Reshaping an antibody against a DUF1772 protein

An arginine on one of the target's helices sat at the centre of the binding site, where the CDR3 loops of both antibody chains converged. The target was a DUF1772 domain containing protein from Pleosporales, and the binder was an antibody Fv. Nothing was measured: every structure and outcome here was predicted by computation.

Target sequence: MPPLTTHAPPKLLAKQWFQAYEFAPAYVGPMILLGASSNALLAYFTSSPSSVLARGLYVVAAGAMASVVPYTMLYMEPGVNGAGKCKVQGLLREDGFLLKVKGKGKVTEWDSASEEARRWAETVDMKVIVQTWARTNAWRYVISGVAMVVSAAATVLV

Starting antibody: VH: EVQLVESGPGLVKPSETLSLTCTVSRFSDSVLIVTWIRQPPGKGLEWIGGINLKGDADYSSWAKSRVTISVDTSKNQFSLKLSSVTAADTAVYYCARVRASKRSGRWYIDLWGQGTLVTVSS VL: DIQMTQSPSSLSASVGDRVTITCQSIKSIDDDGLGWYQQKPGKAPKLLIYEASTLQSGVPSRFSGSGSGTDFTLTISSLQPEDFATYYCAGEDDYYLSFTFGQGTKVEIK

A model of the two together, with the target as the first chain:
Amino acid sequence: MPPLTTHAPPKLLAKQWFQAYEFAPAYVGPMILLGASSNALLAYFTSSPSSVLARGLYVVAAGAMASVVPYTMLYMEPGVNGAGKCKVQGLLREDGFLLKVKGKGKVTEWDSASEEARRWAETVDMKVIVQTWARTNAWRYVISGVAMVVSAAATVLV
Amino acid sequence: EVQLVESGPGLVKPSETLSLTCTVSRFSDSVLIVTWIRQPPGKGLEWIGGINLKGDADYSSWAKSRVTISVDTSKNQFSLKLSSVTAADTAVYYCARVRASKRSGRWYIDLWGQGTLVTVSS
Amino acid sequence: DIQMTQSPSSLSASVGDRVTITCQSIKSIDDDGLGWYQQKPGKAPKLLIYEASTLQSGVPSRFSGSGSGTDFTLTISSLQPEDFATYYCAGEDDYYLSFTFGQGTKVEIK
Repeated sequence: MPPLTTHAPPKLLAKQWFQAYEFAPAYVGPMILLGASSNALLAYFTSSPSSVLARGLYVVAAGAMASVVPYTMLYMEPGVNGAGKCKVQGLLREDGFLLKVKGKGKVTEWDSASEEARRWAETVDMKVIVQTWARTNAWRYVISGVAMVVSAAATVLV
Repeated sequence: EVQLVESGPGLVKPSETLSLTCTVSRFSDSVLIVTWIRQPPGKGLEWIGGINLKGDADYSSWAKSRVTISVDTSKNQFSLKLSSVTAADTAVYYCARVRASKRSGRWYIDLWGQGTLVTVSS
Repeated sequence: DIQMTQSPSSLSASVGDRVTITCQSIKSIDDDGLGWYQQKPGKAPKLLIYEASTLQSGVPSRFSGSGSGTDFTLTISSLQPEDFATYYCAGEDDYYLSFTFGQGTKVEIK
């Protein structure tokens, strides 16, 4: 993303970001499901009194993986993701672009932007939104990495 | 010059599906958004929804559950289907072209078809 | 959806009068994304003004639009016989394709 954001025209960058946004659930969802469920099961089966620390670490790892969901839905979606969708629609209006509207409840189908995110999208270039998205998205990887380390530590202690 | 002509049956029975077609003639541009608006007799204008040439559609809040807008680019035809109609759906139905301002990108409806009356009656 | 309130709902005027119609939105409309439309009986609506103040090609210069944010005005500087019609404002949303029409203002001969 960073090399592309340095030189891409605003409309091209908008199309590229939206494509990445639409595709992200295909890999983020399975990662969360596997990480959280695996650690929760390991916590359940590590119920021996002599393994209390290991069980606690598995619970922490499961919780950390699960926390990516509220981070995404309550922080990213009304913030940078909402702003990105607003900006994409604004930049591509004269090209006849319409955000797809599908059944209720799907993230890509509704207005998720907070009023602050809408105003922010109006005042900044698409490049700023993509850079902000890249930083906020990186925290999802940080959370996942921490959970992996915690889980590995628990496994060593068993 | 671009023309939009609405066509379809003028009478539809309650609970059936209203089906209308908008034919766009003399169109050569690669960018087109068509919208549907209705007007019950003696009442104001009510926006239904719109669609681009790729088939991406937006709908008003009331229309989302009952309306399907589609496009056949090979025939330059845009379709409106409204399911489970009642007498309240009796109206003149217009198709129209949406343009974006070059200055601000804001949408406006610059060209209207002449409309077709659809009556819902048993 | 944006909610639009148009005022007055009807008015009576004579040829040559200055006529003012207002349109008010509950939410601020970004970039003056509001249009004015004229509809004569039995006819389709016709675009007069877009972006709150930009006159559509072929529309007489006696029509003008003004306003921003939540309050918008259509003015006819000297009413002509062909101007007796119903006028609608329409606001649009900048996130999805969406139009909301005001309830209309009927301009009648006095």

Antibody residues carry the prefix VH or VL and are numbered sequentially along each chain, not by an antibody scheme. Unprefixed residues, such as that central arginine, R93, belong to the target. Each variant was built on and compared with the template, the best design so far.

The first variant, VL Y96→F in CDR-L3, scored about level with the starting design. The tyrosine had hydrogen bonded to the backbone of W110 and D111. Phenylalanine, lacking the hydroxyl, lost those bonds but still lay against L99 and D111, which suggested that the bonds added little. The template was unchanged.

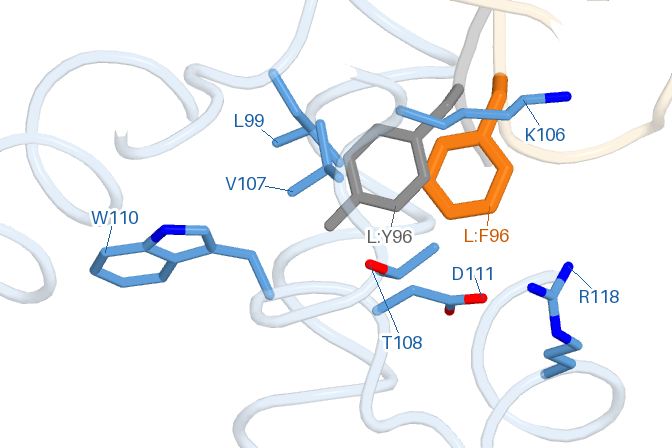
VL Y96→F near target L99, W110 and D111, with the old side chain in gray, the new one in orange and target residues in blue. Each close-up shows one of several predicted models, with close polar atoms joined by dashes; the description keeps to bonds found in a majority of the models.

Combining VH R106→G with VL K27→W, VL Y95→F and VL Y96→F lowered predicted affinity. VH R106 had been near R93, VL K27 had grazed E115, and the tyrosines had covered a patch including C86, L99 and D111. The variant could not be placed reliably on the target, leaving the cause unresolved.

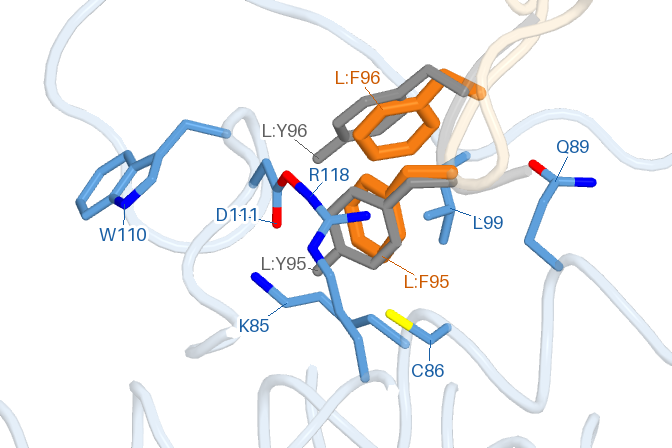
VL Y95→F and VL Y96→F, overlaid on the template's pose, with target C86, L99, D111 and R118.

VH A100→L with VL Y96→H underperformed in silico. The CDR-H3 alanine had fitted against R93 and E94, where leucine may have been too bulky, and histidine offered L99 a smaller, more polar ring. With no dependable model of the complex, both explanations remained guesses.

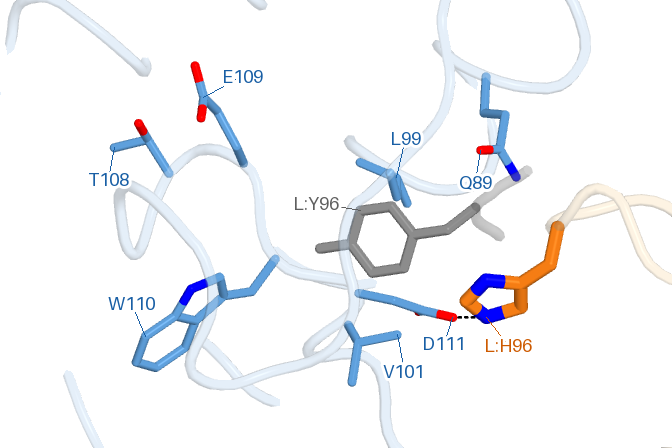
VL Y96→H beside target L99, V101, W110 and D111.

The next variant joined VH L53→K, VH K54→Y and VH D56→S in CDR-H2 to VH R106→P in CDR-H3, and it scored below the template. The first two positions had made no lasting contact, while VH D56 had only brushed L98 and K100. Proline could have distorted the loop facing R93, but the binding geometry was too uncertain to tell.

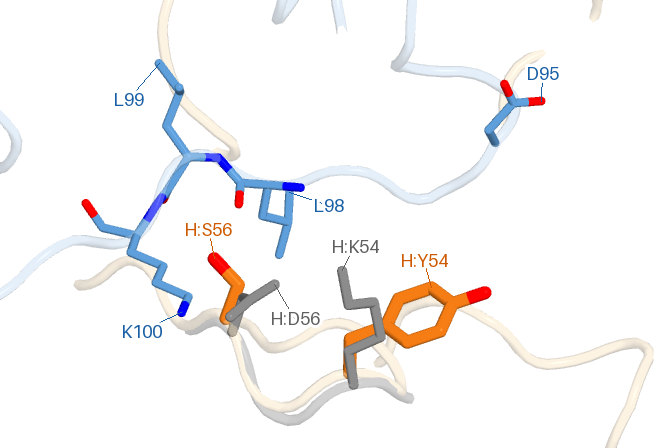
VH K54→Y and VH D56→S, superimposed on the template's pose, with target D95, L98 and K100.

With VL D94→Q and VL Y96→F, both in CDR-L3, predicted affinity rose sharply. The aspartate had formed a salt bridge with R118 but also sat near the like charge of E122. Neutral glutamine gave up the bridge, rested against E122 and kept the backbone hydrogen bond to R93. VL F96 now touched C86 and Q89, and VL Y95 gained hydrogen bonds with R93 and R118. Since the phenylalanine alone had changed little, relief of charge repulsion was a likely contributor, perhaps in concert with the new ring. This variant became the template.

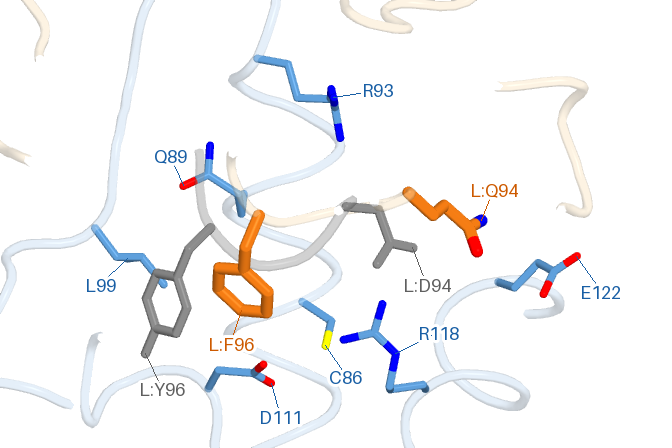
VL D94→Q and VL Y96→F among target C86, Q89, R93, R118 and E122.

VH Y59→W with VL D93→T was predicted to diminish binding severely. The CDR-H2 tyrosine had scarcely reached V101, whereas the CDR-L3 aspartate had paired with R118 and bonded to R93 through its backbone. Losing the remaining salt bridge to R118 was a plausible cause, although no reliable pose emerged and neither mutation was tested alone.

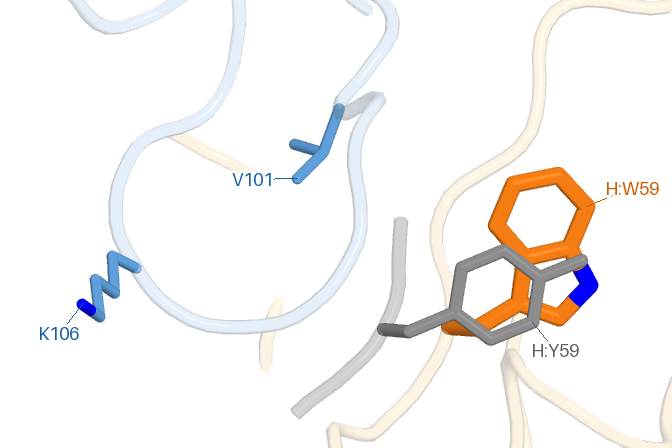
VH Y59→W with target V101 and K106.

A single CDR-H2 mutation, VH D58→Q, outperformed the template in silico. Aspartate had only skimmed L98, L99 and V101. Glutamine, longer by one methylene and able to donate hydrogen bonds, bonded to Q89 and the L99 backbone while settling against L98 and W110. Its reach and its amide probably both mattered, and the mutation was carried forward.

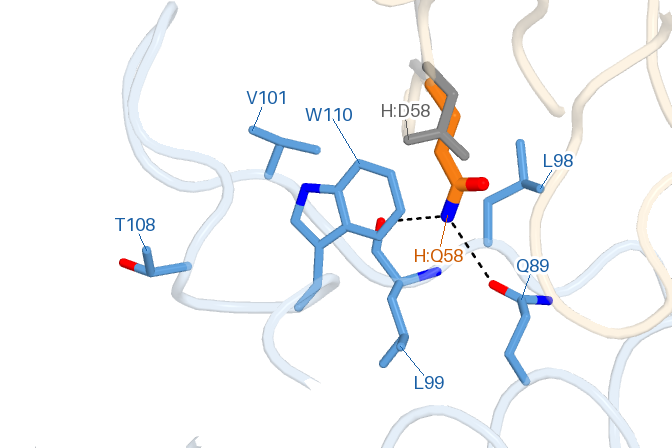
VH D58→Q alongside target Q89, L98, L99 and W110.

VL Q94→H left predicted affinity essentially unchanged and was not kept. Histidine leaned on E122 without glutamine's backbone bond to R93, and framework residue VH K64 picked up contact with W110. This tolerance fitted the idea that the position mainly needed to avoid a negative charge.

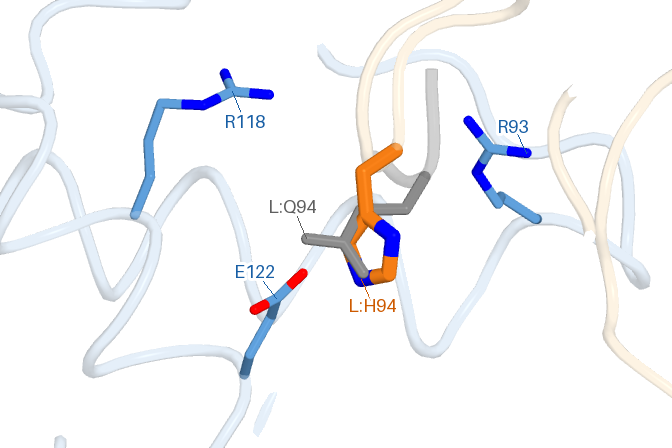
VL Q94→H with target R93, R118 and E122.

At the neighbouring position, VL Y95→W scored on a par with the template, which stayed in place. Tyrosine had touched C86 and R118 and bonded to the backbone of R118 and E122. Tryptophan spread further, over K87, G90 and A121, and bonded to R93 through its backbone. The wider coverage apparently just offset the lost tyrosine bonds.

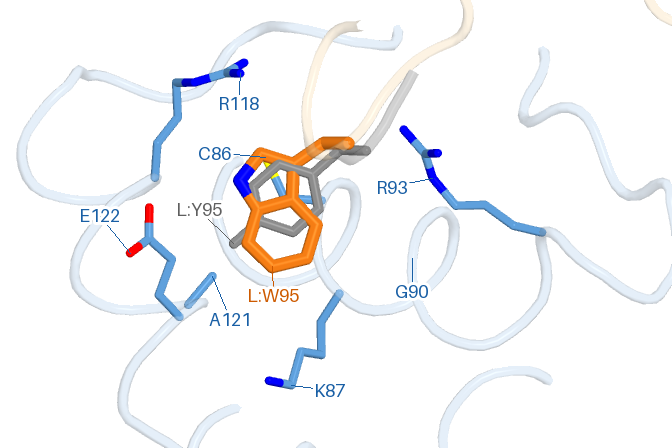
VL Y95→W among target C86, K87, G90, R118, A121 and E122.

In CDR-H2, VH N52→S was expected neither to help nor to hurt. The shorter serine stayed against L98 but lost asparagine's hydrogen bond to the G96 backbone, so that bond seemed dispensable. The template was retained.

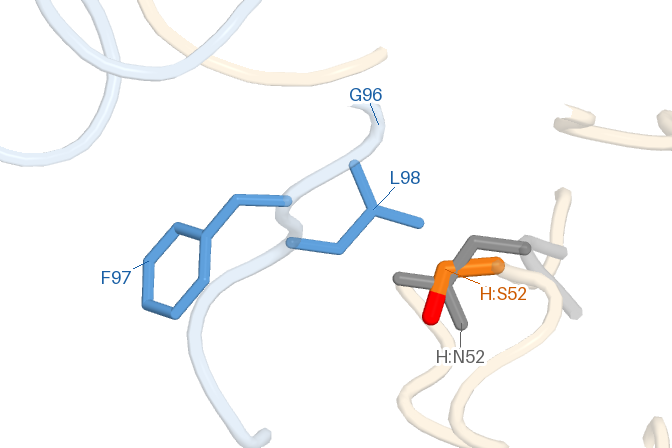
VH N52→S beside target G96, F97 and L98.

Pairing VH W107→F with VL Y95→W made little difference in silico, and the pair was set aside. In CDR-H3, phenylalanine kept the contact with R93 but lost both the bond to its backbone and the contact with L98. VL W95 covered the same broad patch as before. A smaller aromatic ring thus appeared adequate beside R93, at least in this combination.

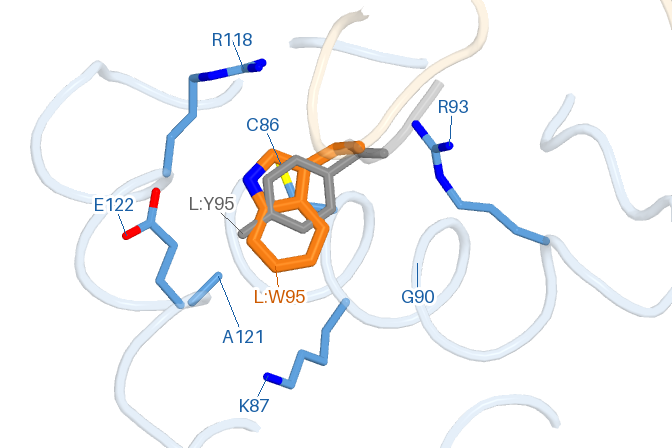
VL Y95→W in the paired variant, with target C86, G90, R93 and R118.

VH L32→K, VH N52→S, VH Y59→E and VL Y95→W together were predicted to boost binding. In CDR-H1, where leucine had hardly met the target, lysine bonded to the E94 backbone and lay against G96. The serine and tryptophan repeated their earlier contacts, while the glutamate came near the like charge of E109. Nearby, VH D56 gained a salt bridge with K102, and the VH A57 backbone bonded to K100. Because the serine and tryptophan had each been neutral alone, the gain presumably involved the other mutations or the combination. All four entered the template.

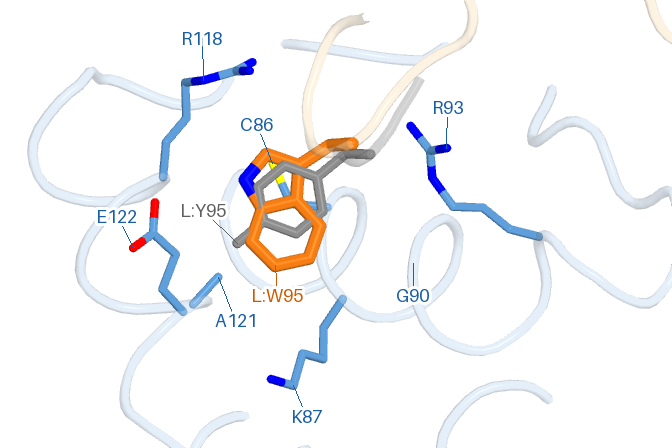
VL Y95→W in the four-mutation variant, with target K87, G90, A121 and E122.

After VH Q58→N, predicted affinity fell steeply. Asparagine carried the same amide on a shorter arm, lost the bonds to Q89 and L99, and made only glancing contact with L98 and W110. The neighbouring CDR-H2 links to K100 and K102 also vanished. As the similarly short aspartate had also scored below glutamine, length looked decisive here.

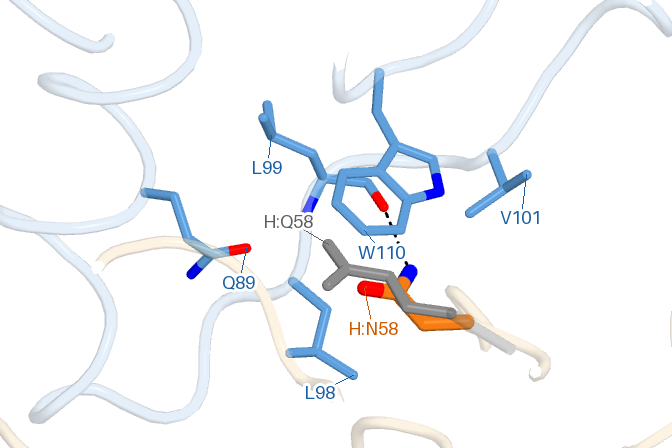
VH Q58→N near target Q89, L98, L99 and W110.

VH R106→S in CDR-H3 scored below the template. Serine removed a positive charge from beside R93 and hardly touched that residue, while VH A100 gained contact with it. These contacts did not explain the loss. The arginine may have supported the loop's shape, which would also fit the poorer variants carrying glycine or proline there.

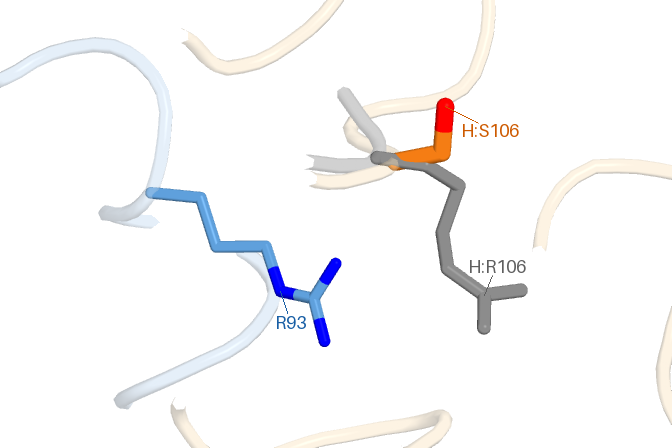
VH R106→S next to target R93.

The variant with VH W107→Q and VL F96→A underperformed badly in silico. The tryptophan had rested on Q89, R93 and L98, and the phenylalanine on K85, C86, Q89, W110 and D111. No trustworthy pose remained. Removing both rings probably cost much buried surface, though their shares could not be separated.

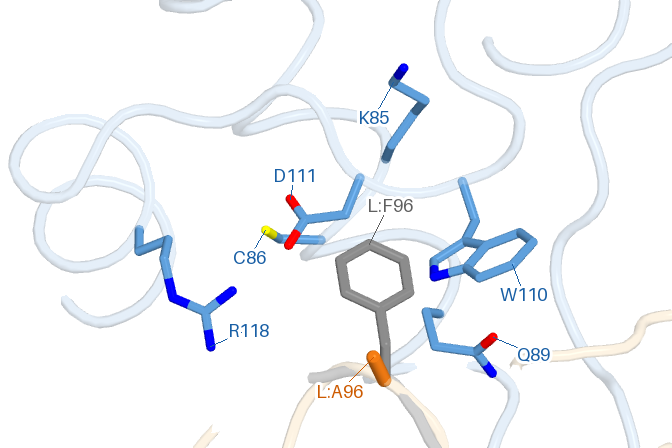
VL F96→A, placed on the template's pose, with target K85, C86, Q89 and W110.

VH K32→N, VH S52→A, VH G105→D and VL F96→L were jointly expected to hurt binding greatly. They altered the lysine bonded to E94, the serine against L98, the CDR-H3 glycine whose backbone held R93, and the ring beside W110. Glycine can adopt backbone angles that other residues resist, so loop strain was one possibility, but the complex was too uncertain to single out any mutation.

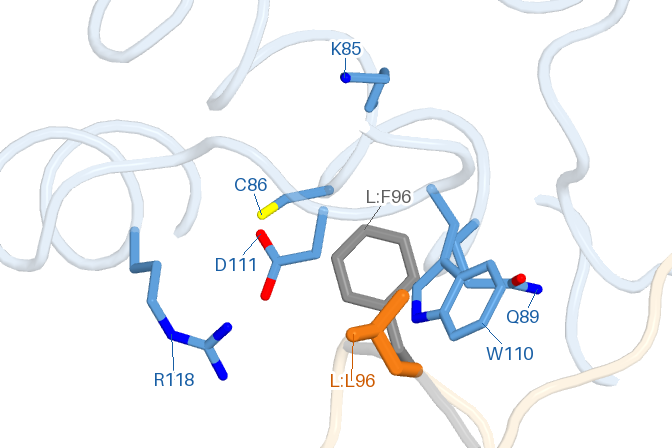
VL F96→L, overlaid on the template's pose, with target C86, Q89, W110 and D111.

The best design therefore carried VH L32→K, VH N52→S, VH D58→Q, VH Y59→E, VL D94→Q, VL Y95→W and VL Y96→F. It scored far above the starting antibody, and its interface was predicted with confidence.

Final antibody: VH: EVQLVESGPGLVKPSETLSLTCTVSRFSDSVKIVTWIRQPPGKGLEWIGGISLKGDAQESSWAKSRVTISVDTSKNQFSLKLSSVTAADTAVYYCARVRASKRSGRWYIDLWGQGTLVTVSS VL: DIQMTQSPSSLSASVGDRVTITCQSIKSIDDDGLGWYQQKPGKAPKLLIYEASTLQSGVPSRFSGSGSGTDFTLTISSLQPEDFATYYCAGEDQWFLSFTFGQGTKVEIK

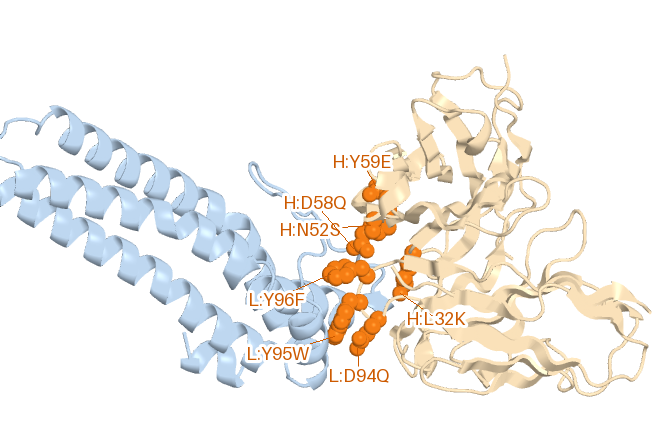
The whole final complex, with the target in pale blue, the antibody in pale orange and side chains that differ from the start as orange spheres.

Overall, the predictions favored a binder that surrounded R93, with a salt bridge from VL E92, backbone hydrogen bonds from VH G105 and VL positions 93 to 95, and an aromatic ring at VH 107. Along CDR-L3, they favored an acid at VL 93 facing R118, glutamine or histidine at VL 94 beside E122, and aromatic side chains at VL 95 and VL 96. The clearest single preference was glutamine at VH 58, long enough to reach Q89 and the L99 backbone. VH 52 accepted asparagine or serine, while lysine at VH 32 was supported only as part of a group.

The choices to avoid, by these predictions, were a shorter side chain at VH 58, an acid at VL 94, and replacing VH R106 merely because its charge looked misplaced. On the weaker evidence of combined mutations, it was also risky to remove VL D93, VH G105 or the rings at VH 107 and VL 96.